# Editing a nanobody against 7,8-dihydroneopterin aldolase

The target was 7,8-dihydroneopterin aldolase, a folate-pathway enzyme, from Bacteroidota.

Target sequence: MHKVCVNGLEIFAFHGISEEEKKTGTTFILDIEIECNFTKAAYEDNLKYTIDYSQVCSIAEEQMKITSNVVEHVAQRIVNAIYQRFSDIKKVKIKIQKKNPPLNAKLFSVGVEIEQ

Starting nanobody: QVKLEESGGGSVQTGGSLRLTCAASGRGASAYNMGWFRQAPGKEREFVSGILLVRGRTGYADSVKGRFTISRDNAKNTVDLQMNSLKPEDTAIYYCAAFLFPSWRPSVSQVDYWGQGTQVTVSS

In silico complex, binder last:
């Protein structure tokens, strides 16, 4: 089983339901795993036979610029856009964490995880 | 905002074929699943077909299964509906739909963006 990973991608964005969240924004942390087969890239040392993680970062950044009310919405858009861009994907897992959520709880972040 | 533009509508005789195309454009358009709905005069808008980005899964309303084929071109961000063996009952305005809902059969309320529609008329 082969995976291309983007770990700890930090993106400032404005996702949230409150007006304060949409005005102030916060940092989101994204972890993305793409199950694929890069055997040929590993043996032939050629980027065209794997998933280019710089393009994965660009997809995530592009979708995060479109503000959503809930993090689930943007997470699904990123998964969809990854499947749109690359063929032969077996599975995508994304975890998105919102730092400094406006809650009366002592925690570091809240977030969602999708595996599709 | 995502914009959807349909083309390919028109008039044909019973048994004929038509191919509808919908082009999706605008910010974030590549992230949406796509499908087709239709609305006959005096009736509610009904699901026809859908196609998901995740694994390319497709589905059809029972009334069109075996006659219609949905396909997507990711490079062009277009969806096509090939309509074969057309019947007078297929006469309707056909609407392109874009949706994030994770199944190929969204309800009307689960569609995020609609096209303006294209008329399909099937004469006897």
């Amino acid at each position: 089983m082969h995976k291309v990973c983007v770990n700890g991608l930090e993106i400032f964005a404005f996702h949230g339901i409150s007006e304060e969240e949409k005005k102030t924004g916060t940092t989101f942390i994204l972890d993305i795993e793409i199950e694929c087969n890069f055997t040929k890239a590993a043996y032939e040392d050629n980027l065209k036979y794997t998933i280019d993680y710089s393009q994965v970062c660009s997809i995530a950044e592009e979708q995060m610029k479109i503000t959503s009310n809930v993090v689930e919405h943007v997470a699904q858009r990123i998964v969809n856009a990854i499947y749109q861009r690359f063929s032969d994907i077996k599975k995508v897992k994304i975890k998105i964490q919102k730092k400094n959520p406006p809650l009366n709880a002592k925690l570091f972040s809240v977030g969602v995880e999708i595996e599709q | 905002q995502v914009k959807l533009e349909e083309s390919g509508g028109g008039s044909v005789q019973t048994g004929g074929s038509l191919r509808l195309t919908c082009a999706a454009s605008g910010r974030g358009a590549s992230a949406y699943n796509m499908g087709w709905f239709r609305q006959a005069p005096g009736k509610e808008r009904e699901f026809v077909s859908g196609i998901l980005l995740v694994r390319g899964r497709t589905g059809y309303a029972d009334s069109v299964k075996g006659r219609f084929t949905i396909s997507r071109d990711n490079a062009k961000n277009t969806v096509d509906l090939q309509m074969n063996s057309l019947k007078p009952e297929d006469t309707a305005i056909y609407y392109c739909a874009a949706f994030l809902f994770p199944s190929w059969r969204p309800s009307v309320s689960q569609v995020d963006y609609w096209g303006q529609g294209t008329q399909v008329t099937v004469s006897s």

Nothing was measured at the bench: all structures and effects on binding were predicted by a model. Residues are numbered sequentially along each chain, without an antibody numbering scheme, and edits always refer to the nanobody.

The starting design sat against a largely helical surface. In CDR1, R27 lay on target I66, S30 on target Q84, and A31 and Y32 on target R77, while the A31 backbone hydrogen-bonded to target N80. In CDR2, L53 covered target N80 and Q84, V54 met target Y83 and Q116, and R55 hydrogen-bonded to the backbone of target K90. Framework residue N74 formed hydrogen bonds with target Q84, and L100 of CDR3 rested on target H73, Q76 and R77.

## L53V

With L53V, the modelled interaction became much weaker, and the starting design remained the working design. Leucine had covered target N80 and Q84, whereas this candidate could not be placed reliably. Valine is shorter and branches nearer the backbone, so it may have fitted that surface poorly.

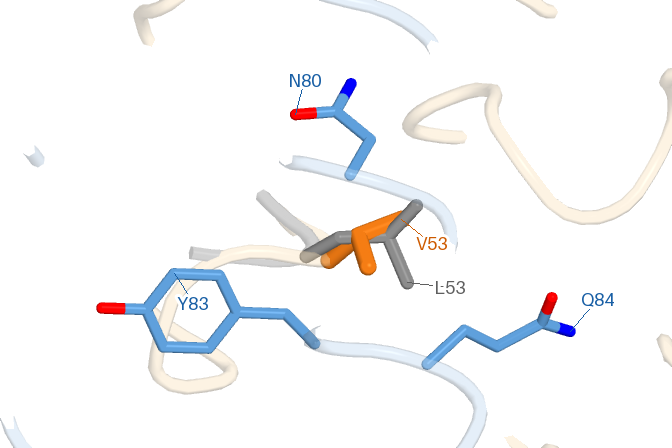
L53V beside target N80, Y83 and Q84, with the old side chain gray, the new one orange and target residues blue. Throughout, dashed lines are the polar contacts of just the one model drawn; a bond that most other predictions lack is treated as absent in the text.

## L100H

L100H was expected to reduce affinity sharply and was discarded. No dependable binding arrangement emerged. A flat, polar ring was probably a poor substitute for leucine's aliphatic contact with target H73, Q76 and R77.

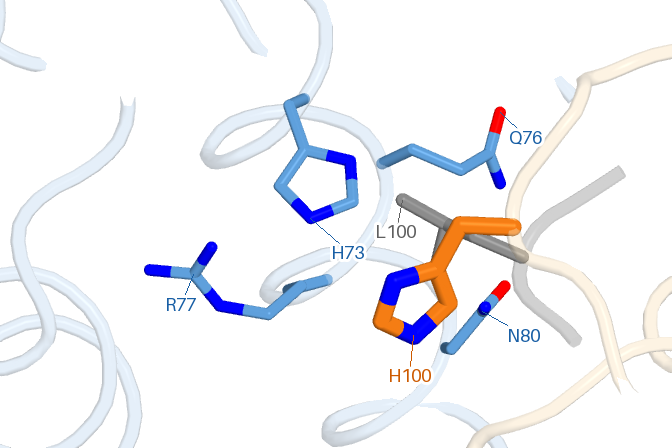
L100H near target H73, Q76, R77 and N80.

## A31D/L100S

The predicted effect of A31D/L100S was strongly negative, and the pair was dropped. Both original residues had leaned on target R77. Aspartate might in principle pair with that arginine, but serine gave up most of leucine's nonpolar surface. With no trustworthy pose, their contributions could not be separated.

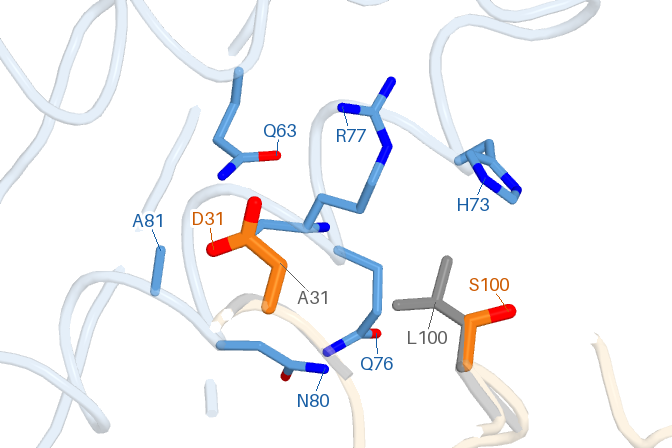
A31D/L100S laid onto the earlier design's pose, with target H73, Q76, R77 and N80.

## S30G/L100I

S30G/L100I improved the modelled interface and became the working design. Glycine gave up serine's packing against target Q84, only grazing it and target N80 and A81. Isoleucine retained leucine's three partners, target H73, Q76 and R77. Either a more flexible CDR1 or a better-shaped hydrophobic contact could have been responsible.

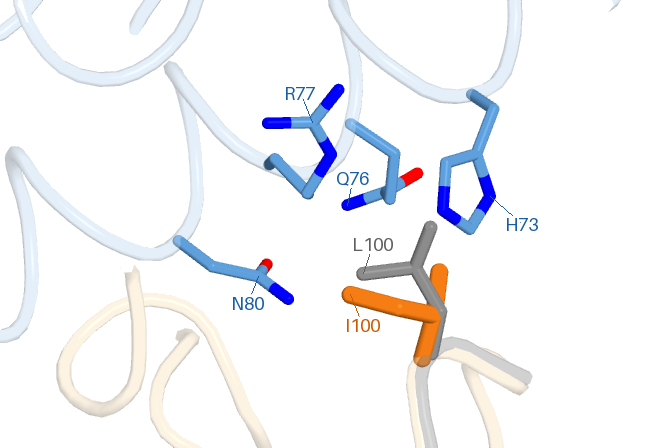
L100I among target H73, Q76, R77 and N80.

## G28L/T58I

G28L/T58I was expected to enhance affinity, and both edits were carried forward. In CDR1, glycine had merely brushed target Q63 and I66, whereas leucine settled against target I66 and R77. Nanobody Y32 also gained a hydrogen bond to target H73. Position 58 in CDR2 made no lasting contact before or after, so the added packing was the likelier explanation, although neither edit was tested alone.

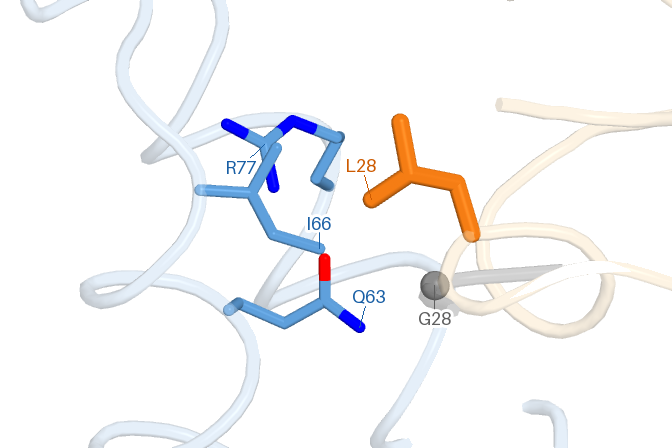
G28L with target Q63, I66 and R77.

## R55K

R55K left the modelled interaction about the same and was not adopted. Arginine's hydrogen bond to the backbone of target K90 gave way to lysine packing against target Y83. One contact may have compensated for the other.

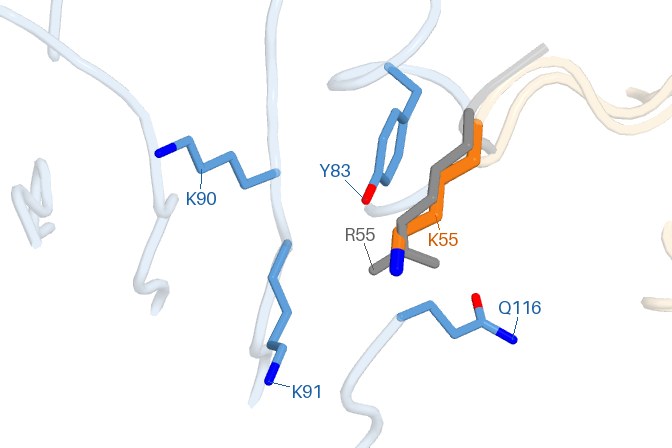
R55K near target Y83, K90, K91 and Q116.

## A31M/V54T

Under A31M/V54T, the modelled interface deteriorated severely, and the candidate was rejected. Its position on the target was uncertain. Methionine may have crowded alanine's place beside target R77 and N80, while threonine introduced a hydroxyl where valine had met target Y83 and Q116.

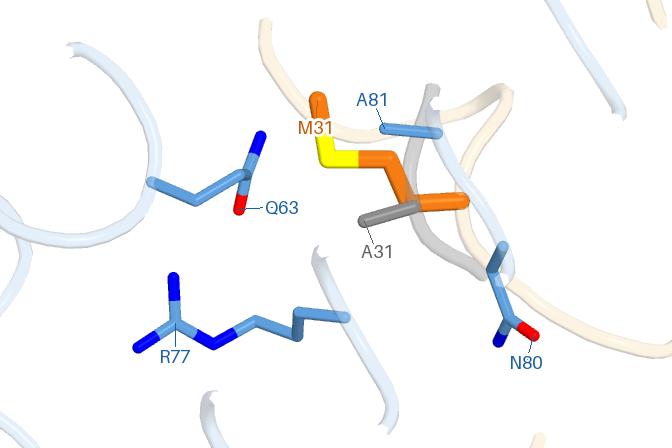
A31M beside target Q63, R77, N80 and A81.

## L28I/N33R

L28I/N33R made the modelled interaction far weaker and was set aside. Isoleucine moved the branch point of the side chain lying on target I66 and R77. Arginine added length and charge at a CDR1 position that had only skimmed target N80. No reliable complex was obtained to show which mattered.

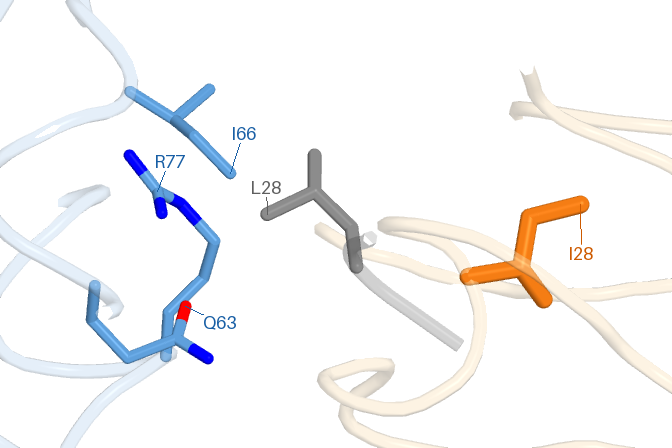
L28I laid onto the earlier design's pose, with target Q63, I66 and R77.

## A31L/L53P

A large loss of affinity was predicted for A31L/L53P, which was not kept. The candidate found no convincing placement. Leucine added bulk beside target R77 and N80, while proline shortened the side chain covering target N80 and Q84 and constrained the CDR2 backbone. Either could have disturbed the fit.

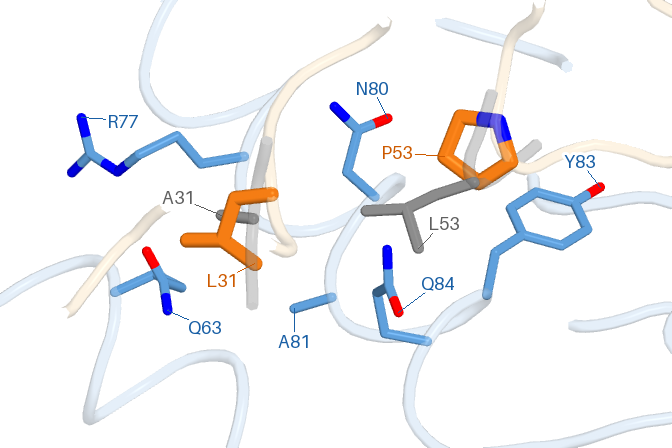
A31L/L53P with target R77, N80, A81 and Q84.

## A31P/L53I

A31P/L53I had a negative predicted effect and was also dropped. Proline preserved alanine's contacts and added one with target A81, and isoleucine still covered target N80 and Q84. However, nanobody V54 lost target Q116, and nanobody N74 lost its backbone hydrogen bond to target Q84. The pair may have shifted neighbouring residues while keeping its own partners.

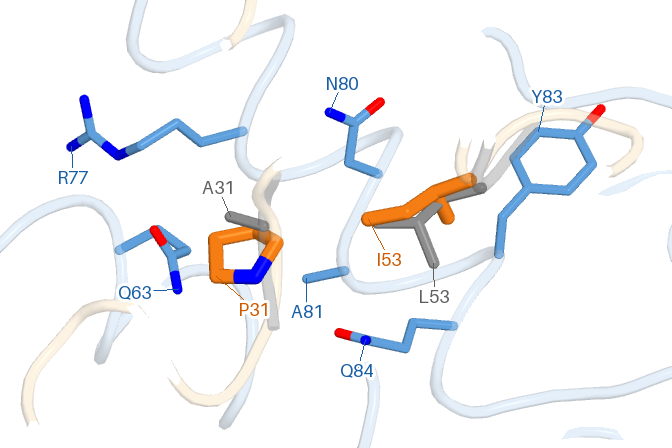
A31P/L53I with target R77, N80, A81 and Q84.

## L28D/V54M

The modelled interaction weakened greatly with L28D/V54M, so the working design stood. Aspartate still met target I66 and R77, and methionine still met target Y83 and Q116, but nanobody I100 lost target H73. A charge against nonpolar target I66 could have been costly, as could the longer side chain at 54.

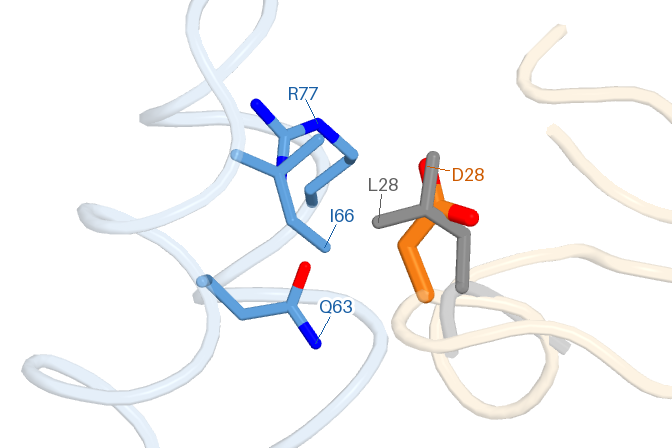
L28D beside target Q63, I66 and R77.

## V54L

V54L was expected to reduce affinity and was not retained. Leucine touched the same residues as valine, target Y83 and Q116, so the contacts did not explain the loss. This single edit suggested that the site preferred valine's compact shape.

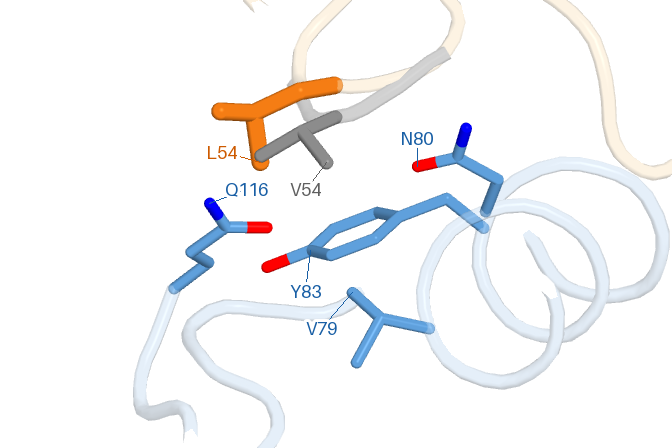
V54L among target V79, N80, Y83 and Q116.

## G30W/L53Y

G30W/L53Y caused a steep deterioration of the modelled interface and was abandoned. Glycine had lightly touched target N80, A81 and Q84, and leucine had covered two of those residues. Two large rings may have overfilled this shared surface, though the pose was too uncertain to tell.

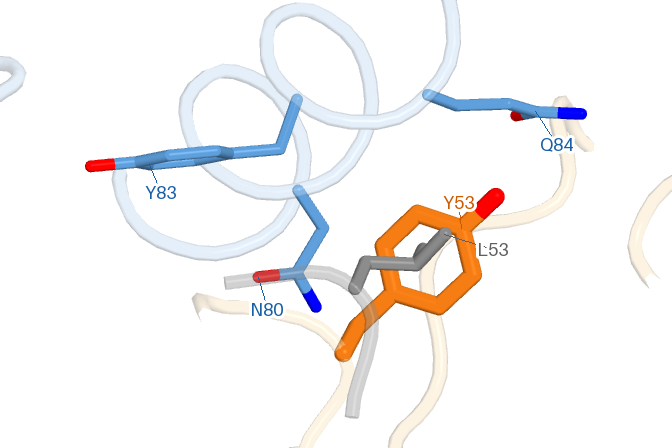
L53Y near target N80, Y83 and Q84.

## P102F

The predicted effect of P102F was essentially neutral, and proline stayed. This CDR3 residue had only grazed target Q116, and phenylalanine made no persistent contact. The extra hydrophobic surface apparently found no partner.

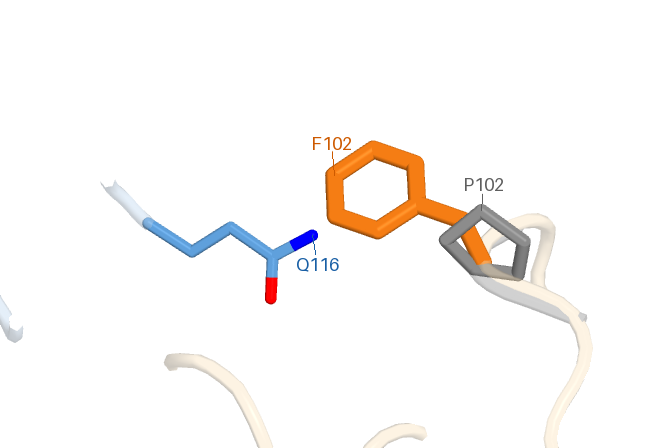
P102F with target Q116.

## D112E

D112E made the modelled interaction stronger and entered the working design. In CDR3, aspartate had made no stable target contact, but glutamate hydrogen-bonded to target H73, while nanobody Y32 lost its bond to that histidine. One extra methylene probably brought the carboxylate within reach, giving the histidine a more favorable partner.

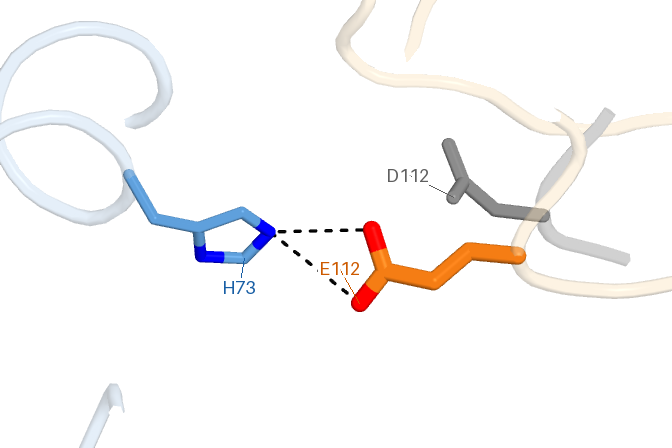
D112E beside target H73.

## F101Y/P102F

F101Y/P102F brought no appreciable change in predicted affinity and was not carried forward. Neither aromatic residue at CDR3 position 101 engaged the target consistently. At 102, faint contacts with target Q76 and Q116 narrowed to Q116 alone. Both positions appeared peripheral.

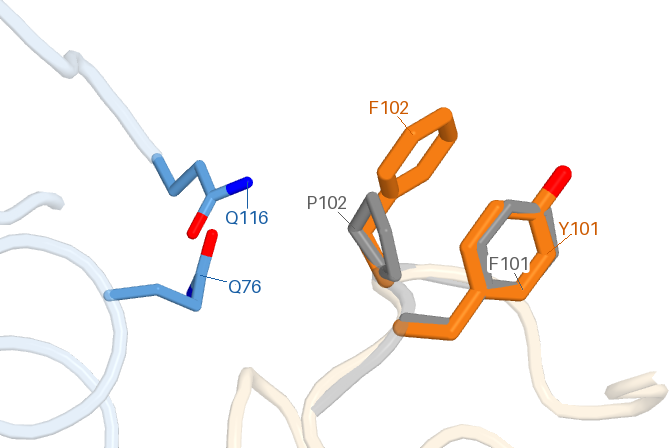
F101Y/P102F with target Q76 and Q116.

## L28F/I100T

With L28F/I100T, the modelled interface deteriorated, and the candidate was discarded. Phenylalanine kept target I66 but exchanged target R77 for target E62 and Q63. The smaller, more polar threonine held target H73 and R77 but lost target Q76. Either lost contact could have contributed.

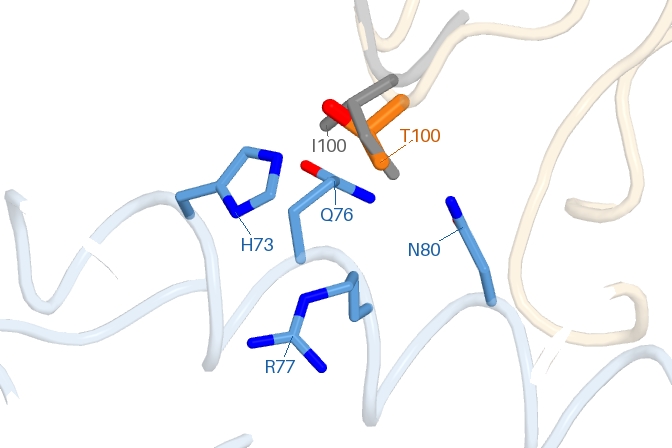
I100T among target H73, Q76, R77 and N80.

## L28F/V54F

L28F/V54F had a strongly negative predicted effect and was rejected. F28 again left target R77 to lie on target E62, Q63 and I66. F54 retained valine's partners, target Y83 and Q116, but nanobody framework residue N77 lost a hydrogen bond to target Q84 that the working design had made. Bulk at 54 may have contributed, consistent with V54L.

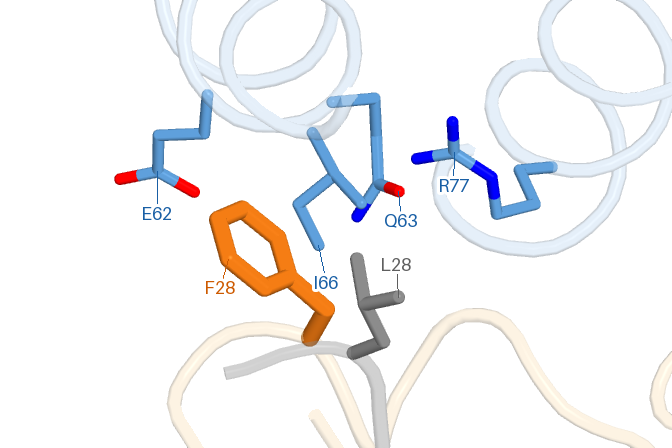
L28F with target E62, Q63, I66 and R77.

## L53D/I100D

L53D/I100D was expected to reduce affinity drastically and was not kept. No credible pose resulted. Short, charged side chains replaced the hydrophobic contacts with target N80 and Q84 and with target H73, Q76 and R77. Nearby target R77 apparently could not offset lost packing and the cost of burying carboxylates.

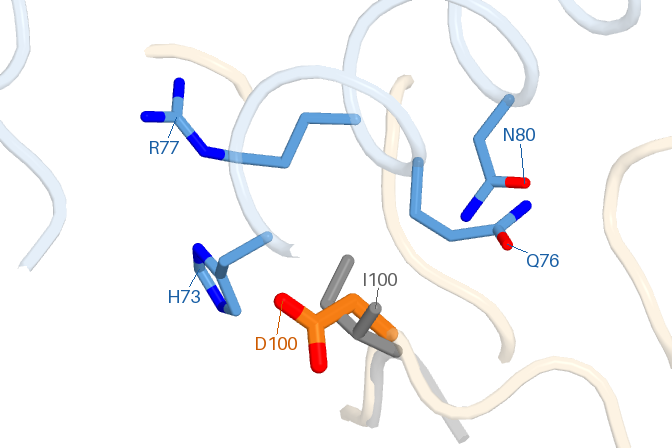
I100D laid onto the earlier design's pose, with target H73, Q76, R77 and N80.

## The resulting design

The best design carried G28L/S30G/T58I/L100I/D112E. Its modelled interaction was much stronger than that of the starting design, and its interface was predicted with confidence.

Final sequence: QVKLEESGGGSVQTGGSLRLTCAASGRLAGAYNMGWFRQAPGKEREFVSGILLVRGRIGYADSVKGRFTISRDNAKNTVDLQMNSLKPEDTAIYYCAAFIFPSWRPSVSQVEYWGQGTQVTVSS

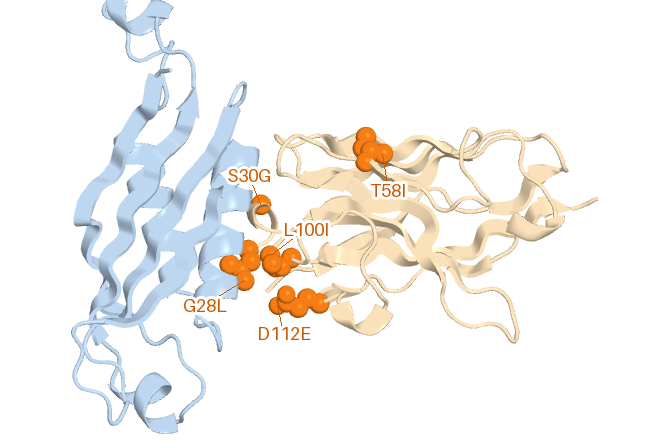
The whole final complex, with the target pale blue, the nanobody pale orange and side chains that differ from the start as orange spheres.

## What this target wants from a binder

Although much of this site was polar, the predictions favored covering it with closely fitted aliphatic side chains. These were leucine at nanobody position 28 against target I66 and R77, leucine at 53 against target N80 and Q84, valine at 54 against target Y83 and Q116, and isoleucine or leucine at 100 against target H73, Q76 and R77. Alanine was preferred at 31, although its replacements were tested only in pairs.

The favored polar contacts included a glutamate at 112 long enough to reach target H73. The best design also held target N80 through the A31 backbone and target Q84 through framework asparagines 74 and 77. Position 55 accepted arginine or lysine, and the edits at 101 and 102 mattered little.

The predictions argued against polar replacements at 100 and, from paired edits, against aspartate at the packing positions or added bulk at 30 and 31. Even conservative changes called for care, since L53V and V54L each weakened the modelled interaction on their own.